# Reading a nanobody interface on the GIY-YIG domain-containing protein from Gemella

Target, the GIY-YIG domain-containing protein from Gemella: MTKSFMYVVKCSDDTLYAGYTTNILRRLEVHNEKKGAKYTKSRVPVILKYYEEFLTKSEAIKREYAFKQLKKENKLAYIQENLTQEKKNYIKEINAKLKEKNNAVFSTNTNRKP

Starting binder, a nanobody numbered straight along its chain: QVQLQESGGGLVQAGDSLRLSCTTSGSIDSIQVFGWFRQAPGEEREFGASIWPGDLTSYADSVKGRFTISRDNAKNTVYLQMNSLKAEDTAVYYCAAANEVRGPRGRRYDYWGQGTQVTVSS

The predicted pose of the binder on its target:
């Protein structure tokens, strides 16, 4: 069964963006390629800030909608209340993979330019 | 200026269900978040569940799938439905509320009830 996620990224301007995906890493890569959403195109790079996993798309979309309605302070407080050690570890892993991919691209451009 | 009163605690057997109620009164129009916390003897008070605007809910891992937080705004009451109770759920349960959340981990719960005892015997 394909897993469904509500996810939250922190944008380069320190704002939050929430969305739905079945693959967090791939979706964030799409955002950082400026192909994700209108809001995030001008605010790359994004990093993963939070996520919730659901068995169904319907559950994930409902959670995304409810989260989007919160004021920013409530969004941050909600994340802090729900950010388990397991989620922290996963977020760290995803962000490391995003940074590694970005470093490989930049290293190719920077270090290979004689 | 906000009062919270818990009720519904008691002595039950493992596997039983119990529903806690928290009636709210006073200047409640600006309340943003309600929560249920619990404190076992000799332990620190721990988060159990919370309900946020738009009925967004969250749960501690230890109660997820067994407890359900809900509210009835017409009755100014917040509920905690506790199913499949275990001995480790024995604690004083506190209702809490916040007018506005002030940062990610600041003082988010401004008002607290007196607590209601839940005892789960094996």
């Amino acid at each position: 069964m394909t897993k469904s996620f509500m996810y939250v990224v922190k944008c380069s301007d320190d704002t939050l963006y929430a969305g739905y995906t079945t693959n967090i890493l791939r979706r964030l890569e799409v955002h950082n390629e400026k192909k994700g959403a209108k809001y995030t195109k001008s605010r790359v790079p994004v990093i993963l800030k939070y996520y919730e996993e659901f068995l169904t798309k319907s559950e994930a979309i409902k959670r995304e909608y409810a989260f989007k309605q919160l004021k920013k302070e409530n969004k941050l407080a909600y994340i802090q209340e729900n950010l388990t050690q397991e989620k922290k570890n996963y977020i760290k892993e995803i962000n490391a993979k995003l940074k590694e991919k970005n470093n490989a691209v930049f290293s190719t451009n920077t270090n290979r330019k004689p | 200026q906000v009062q919270l009163q818990e009720s519904g605690g008691g002595l039950v057997q493992a596997g039983d269900s119990l529903r806690l109620s928290c009636t709210t009164s006073g200047s409640i129009d600006s309340i943003q978040v309600f929560g249920w916390f619990r404190q076992a003897p000799g332990e620190e008070r721990e988060f159990g569940a919370s309900i946020w605007p738009g009925d967004l809910t969250s749960y501690a891992d230890s109660v997820k799938g067994r407890f359900t937080i809900s509210r009835d705004n017409a009755k100014n009451t917040v509920y905690l439905q506790m199913n499949s109770l275990k001995a480790e759920d024995t604690a004083v349960y506190y209702c809490a509320a916040a007018n506005e959340v002030r940062g990610p981990r600041g003082r988010r719960y401004d008002y607290w009830g007196q607590g209601t005892q839940v005892t789960v015997s094996s």

Every structure and effect here is computed, not measured: each effect comes from comparing how a structure prediction model rates the interfaces.

## CDR2, the second binding loop

What happens when the starting nanobody, our first current lead, takes the swap leucine 56 to methionine?

Prediction: binding is essentially unchanged, so the current lead stays. Leu56 packs against the target's Arg63, Ala66, Leu70 and Tyr78; Met56 keeps all four and adds Phe67. Elsewhere, Thr57 and Ser58 lose hydrogen bonds to the target's Arg63 and Asn82, while Val101 gains one to Asn74. These changes may roughly cancel.

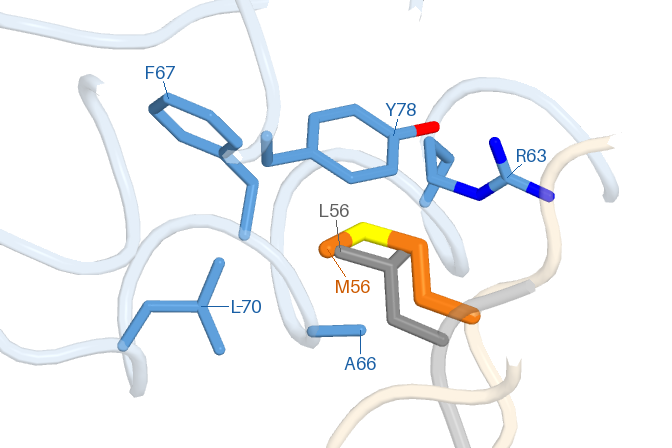
Leucine 56 (gray) to methionine (orange) in the binder, with the target's Arg63, Ala66, Phe67, Leu70 and Tyr78 in blue. Throughout, dashed lines are the polar contacts of just the one model drawn; the discussion ignores those that don't recur across predictions.

Now two swaps in the same loop: glycine 54 to alanine and serine 58 to phenylalanine. How does this candidate compare?

Prediction: it ranks far lower, and the current lead stays. Gly54 has no steady contact with the target, whereas Ser58 hydrogen-bonds to the target's Asn82. The model finds no dependable placement for the altered loop. Phenylalanine is bulky and cannot make serine's hydrogen bond, a possible reason, though the two swaps are not separated.

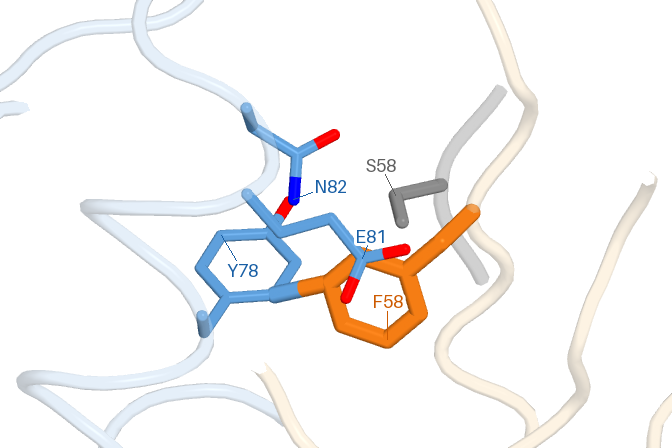
Serine 58 to phenylalanine, with the target's Tyr78, Glu81 and Asn82.

## CDR3, and back to CDR2

Turn to the third loop. What do valine 101 to leucine and tyrosine 109 to phenylalanine do together?

Prediction: the pair is computed to be strongly unfavorable; the lead is retained. Val101 packs on the target's Glu73 and Asn74, and Tyr109 hydrogen-bonds to Glu81. Phenylalanine lacks the hydroxyl needed for that bond, which may contribute. With no trustworthy pose for the pair, the blame cannot be divided.

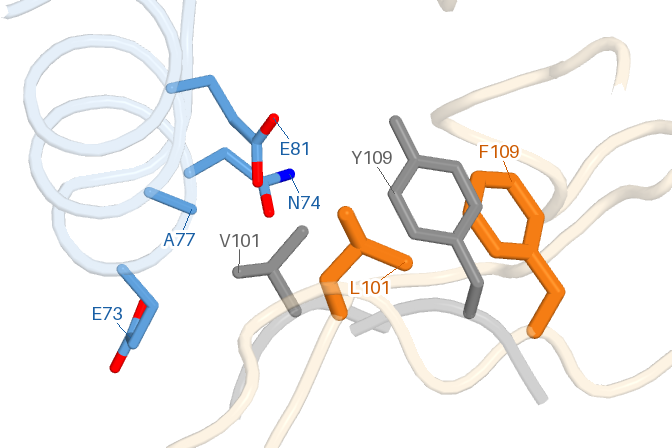
Valine 101 to leucine and tyrosine 109 to phenylalanine, with the target's Glu73, Asn74, Ala77 and Glu81.

Does position 58 respond differently to an aromatic ring that carries a hydroxyl? The candidate is serine 58 to tyrosine, alone.

Prediction: affinity is expected to fall sharply, and the lead does not change. Ser58's hydrogen bond to the target's Asn82 is no longer reliably modelled, because the loop's placement is uncertain. Here the swap stands by itself, so size is a reasonable suspect: a large ring may not fit where a small serine did.

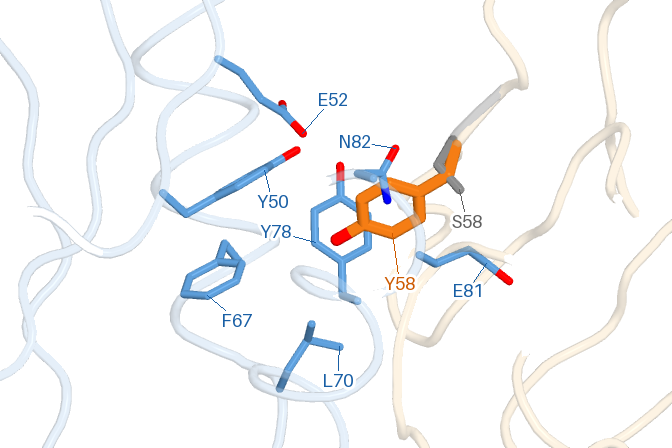
Serine 58 to tyrosine, laid onto the earlier design's pose, with the target's Tyr78, Glu81 and Asn82 among the residues drawn.

What if valine 101 becomes tyrosine while arginine 108 becomes lysine?

Prediction: this candidate comes out behind, so the lead holds. Tyr101 leaves the target's Glu73 and Asn74 to pack on Ala77 and Gln80, with a hydrogen bond to Gln80. Arg108 had packed on Ala77; Lys108 keeps the positive charge but has no steady contact. The new contacts apparently do not repay the old ones, though either swap could be responsible.

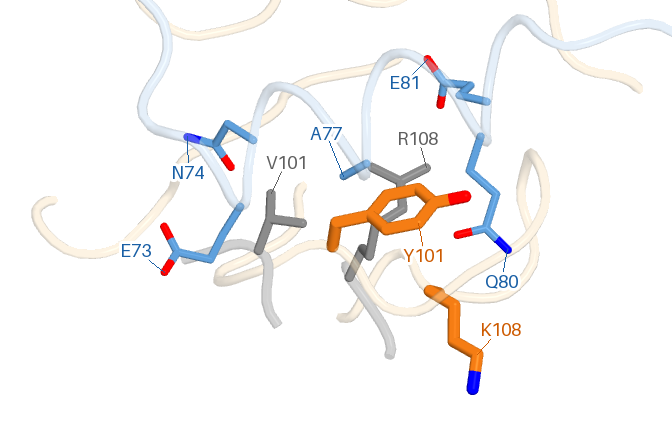
Valine 101 to tyrosine and arginine 108 to lysine, with the target's Glu73, Asn74, Ala77, Gln80 and Glu81.

Back in CDR2, can a smaller aromatic ring stand in for a large one? Try tryptophan 52 to histidine.

Prediction: binding is reduced, and the current lead remains. Trp52 packs across the target's Asn74, Ala77, Tyr78 and Glu81, and hydrogen-bonds to Glu81. Histidine is aromatic and polar too, but smaller, so it probably covers less of this surface. Its modelled position is too uncertain to say which contacts survive.

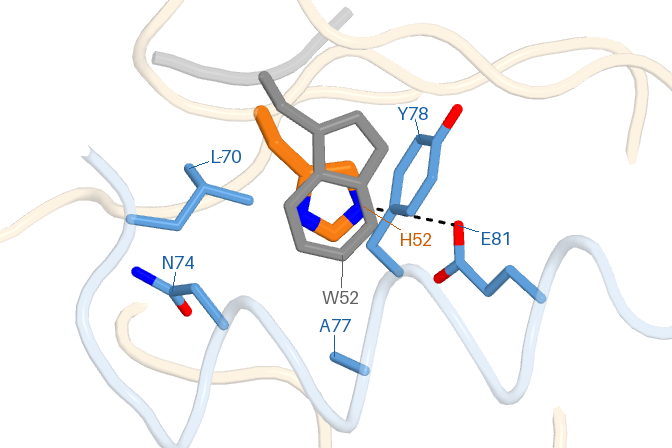
Tryptophan 52 to histidine, with the target's Leu70, Asn74, Ala77, Tyr78 and Glu81.

And if position 56 gives up its side chain altogether, leucine 56 to glycine?

Prediction: the swap is computed to be favorable, and this candidate becomes the current lead. Gly56 makes only slight contact with the target's Arg63 and Tyr78, yet the whole pose shifts. Gln32, in CDR1, now packs on Leu70 and hydrogen-bonds to the backbone of Gln69 and Lys71. The bonds from Thr57 to Arg63 and from Tyr109 to Glu81 disappear. The benefit may therefore lie in the new pose rather than in glycine's own contacts.

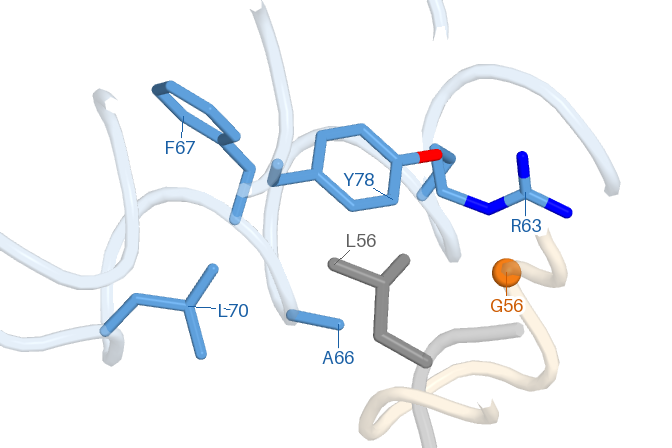
Leucine 56 to glycine, with the target's Arg63, Ala66, Phe67, Leu70 and Tyr78.

## CDR1 alongside CDR2

With the new lead in hand, what follows from glutamine 32 to histidine plus tryptophan 52 to isoleucine?

Prediction: this pair ranks far lower, and the lead stands. Gln32 also hydrogen-bonds to the target's Asn74, and Trp52 now reaches Leu70 besides its earlier partners. Isoleucine offers neither an aromatic ring nor a hydrogen-bonding group, a likely handicap at 52. Histidine's share is unknown, as neither residue is placed with confidence.

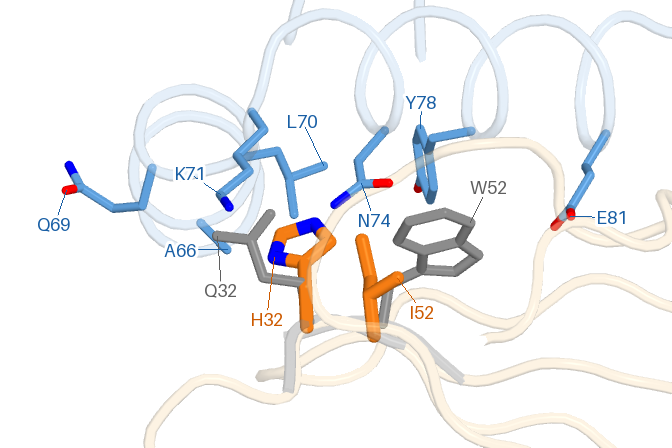
Glutamine 32 to histidine and tryptophan 52 to isoleucine, laid onto the earlier design's pose, with target residues including Gln69, Leu70, Lys71, Asn74 and Glu81.

Next, aspartate 55 to glutamate with serine 58 to glycine: one keeps its charge, the other loses its side chain. Where does the candidate land?

Prediction: well behind the current lead, which is kept. Asp55 forms a salt bridge with the target's Lys62, and Ser58 hydrogen-bonds to Glu81 and Asn82. Glutamate could still pair with lysine, but it is longer; glycine has no side chain to bond with. The model commits to no pose, so the contacts do not reveal which swap matters.

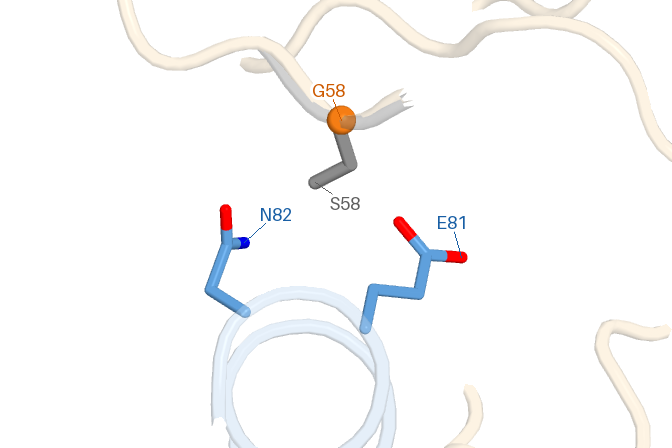
Serine 58 to glycine, laid onto the earlier design's pose, with the target's Glu81 and Asn82.

## CDR3 beside CDR2

Is a negative charge at position 100 important? Test glutamate 100 to valine.

Prediction: binding is greatly reduced, and the lead is unchanged. Glu100 packs on the target's Lys71 and Glu73. Valine is uncharged, so it cannot complement the positive lysine, which may explain the drop. Its own placement is unclear.

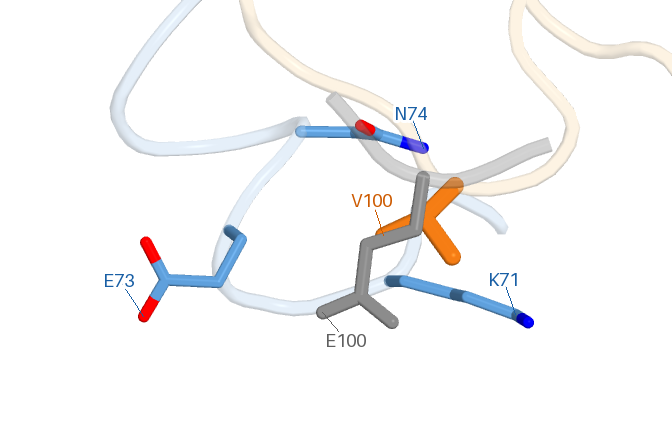
Glutamate 100 to valine, laid onto the earlier design's pose, with the target's Lys71, Glu73 and Asn74.

Suppose proline 53 becomes leucine and glycine 56 becomes methionine. What then?

Prediction: the candidate comes out far ahead and is the new current lead. Pro53 touched only the target's Leu70; Leu53 packs on Gln69 as well. Met56 replaces glycine's faint contact with packing on Arg63, Ala66, Phe67, Leu70 and Tyr78. Two larger hydrophobic side chains probably cover this greasy patch better, but their contributions are not separated.

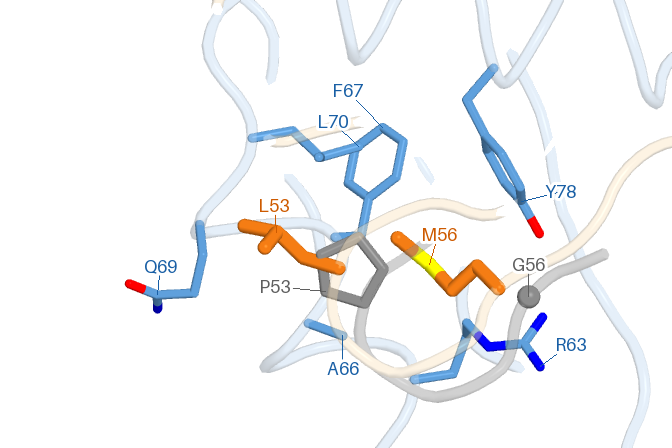
Proline 53 to leucine and glycine 56 to methionine, with the target's Arg63, Ala66, Phe67, Gln69, Leu70 and Tyr78.

Would a purely hydrophobic side chain now serve at 52? The swap is tryptophan 52 to leucine.

Prediction: affinity is expected to drop heavily, so the lead survives. Trp52 both packs on the target and hydrogen-bonds to Glu81. Leucine can pack but cannot make that bond, and it lacks the broad ring. Either loss could matter; no reliable pose shows which.

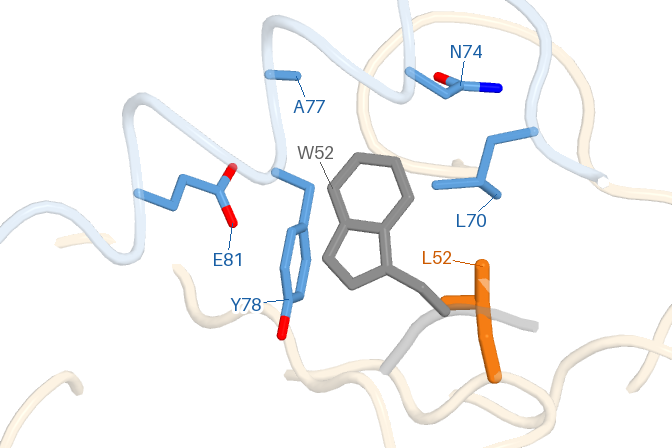
Tryptophan 52 to leucine, with the target's Leu70, Asn74, Ala77, Tyr78 and Glu81.

How about serine 58 to threonine, a modest change, together with arginine 105 to methionine?

Prediction: strongly unfavorable, leaving the lead in place. Thr58 keeps the hydrogen bond to the target's Asn82 but loses the one to Glu81. Met105 still packs on Gln80, as Arg105 did, though without the positive charge. These contact changes look too small to explain so large a fall.

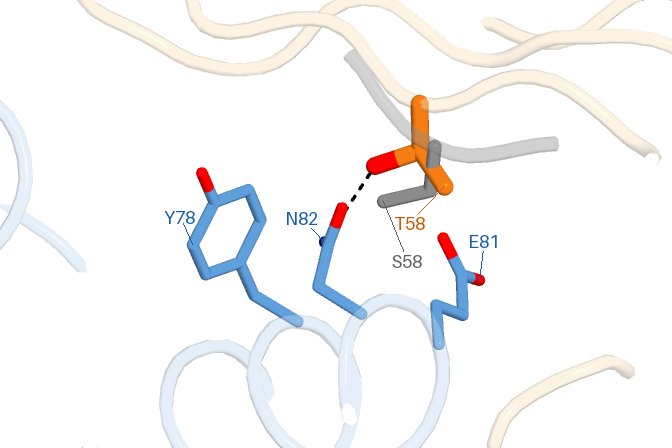
Serine 58 to threonine, with the target's Tyr78, Glu81 and Asn82.

## CDR1, CDR2 and CDR3 around the same helix

Does the length of the side chain at 32 matter? Consider glutamine 32 to asparagine.

Prediction: it ranks far lower, and the current lead stays. Gln32 bonds to the backbone of the target's Gln69 and Lys71 and to Asn74, while packing on Leu70. Asparagine has the same amide on a shorter arm, so it may not reach these partners together. The model gives it no settled position.

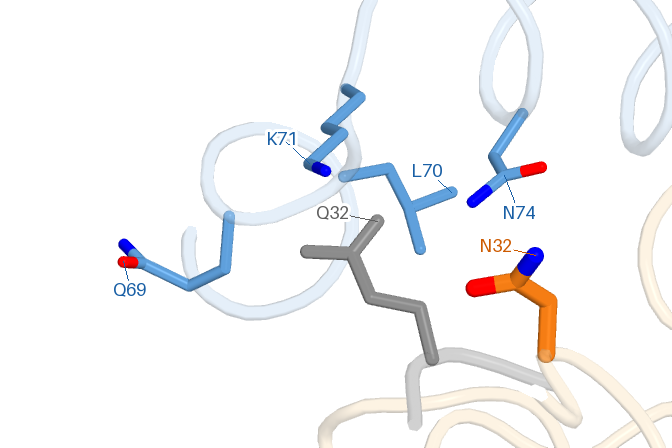
Glutamine 32 to asparagine, with the target's Gln69, Leu70, Lys71 and Asn74.

What does tryptophan 52 to tyrosine do when serine 58 becomes glycine alongside it?

Prediction: binding is improved, and this candidate takes over as the current lead. Tyr52 gives up the target's Ala77 but keeps Leu70, Asn74, Tyr78 and Glu81, and adds a hydrogen bond to the backbone of Tyr78. Gly58 hardly meets Glu81 and Asn82, while Thr57's backbone now bonds to Asn82. Tyrosine's aromatic, polar character suits this mixed surface, but the credit belongs to the pair.

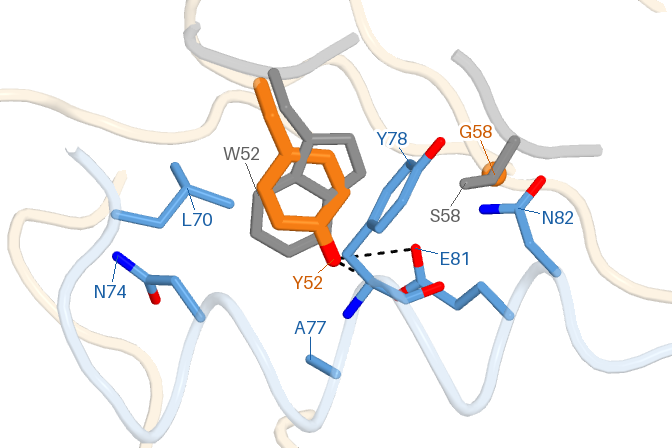
Tryptophan 52 to tyrosine and serine 58 to glycine, with the target's Leu70, Asn74, Ala77, Tyr78, Glu81 and Asn82.

Can position 32 carry a charge? The swap is glutamine 32 to glutamate.

Prediction: no real difference, and the lead is kept. Glu32 gains a salt bridge with the target's Lys71 and still bonds to Asn74, but loses the bond to Gln69's backbone. Leu53 also lets go of Gln69. The new charge pairing may simply offset these losses.

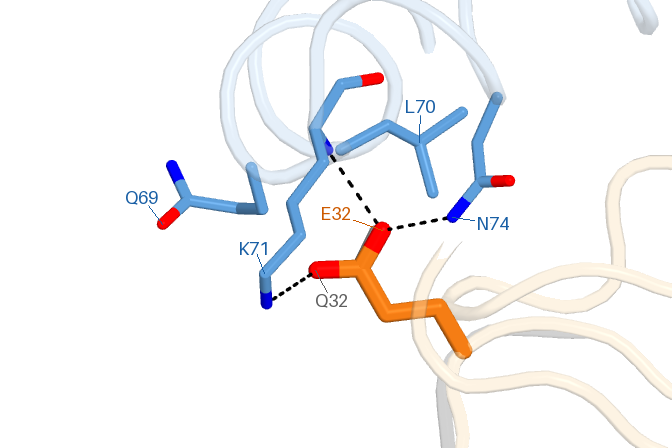
Glutamine 32 to glutamate, with the target's Gln69, Leu70, Lys71 and Asn74.

Finally, what of serine 50 to threonine with asparagine 99 to glycine?

Prediction: the candidate comes out level, so the lead is not replaced. Thr50 keeps the hydrogen bond to the target's Glu81 and packs on it too. Gly99 loses the packing on Lys71 but retains its backbone bond to Asn74. Arg107 gains packing on Glu81, while Leu53 loses Gln69 and Leu70. Gains and losses seem to balance.

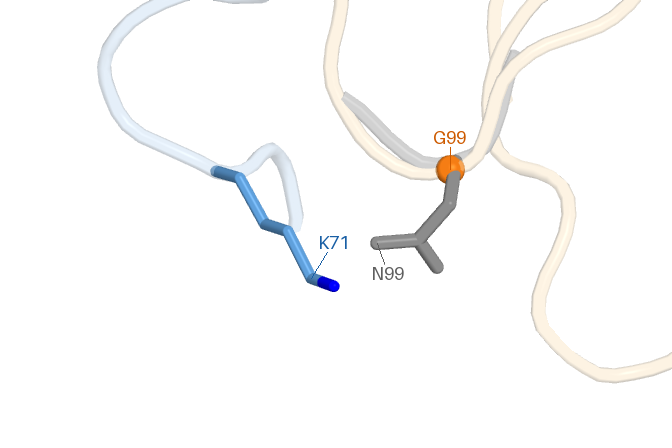
Asparagine 99 to glycine, with the target's Lys71.

## The assembled interface

The overall best is the candidate with Tyr52, Leu53, Met56 and Gly58. It ranks far higher than the starting nanobody, and its pose is modelled with confidence.

Final binder: QVQLQESGGGLVQAGDSLRLSCTTSGSIDSIQVFGWFRQAPGEEREFGASIYLGDMTGYADSVKGRFTISRDNAKNTVYLQMNSLKAEDTAVYYCAAANEVRGPRGRRYDYWGQGTQVTVSS

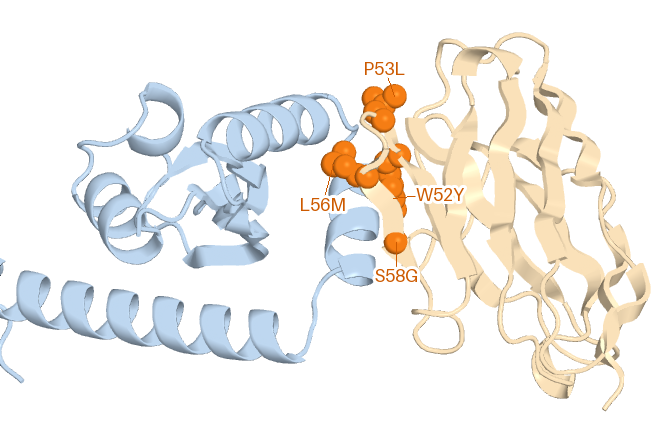
The whole final complex, with the target in pale blue, the binder in pale orange, and the side chains that differ from the start as orange spheres.

## What this target wants from a binder

The predictions favor a broad aromatic residue that can also hydrogen-bond at position 52, facing the target's Leu70, Asn74, Tyr78 and Glu81. Tyrosine does best, though only alongside Gly58; histidine, leucine and, within a pair, isoleucine all fall behind.

Beside it, the patch formed by Ala66, Phe67, Leu70 and Tyr78 favors hydrophobic side chains, with Leu53 and Met56 succeeding together. Context counts: methionine at 56 gave no gain in the starting pose, where glycine outranked leucine.

Position 32 wants a side chain of glutamine's length, amide or acid, to reach the Gln69 to Asn74 stretch; asparagine appears too short. Position 100 favors glutamate near Lys71, and valine there is best avoided.

At 58, avoid large aromatics. Glycine works with Tyr52 but failed beside Glu55, so its own effect remains open. Val101 is best left alone, since both replacements ranked lower, each with a second swap. Positions 50 and 99 look more forgiving, at least when changed together.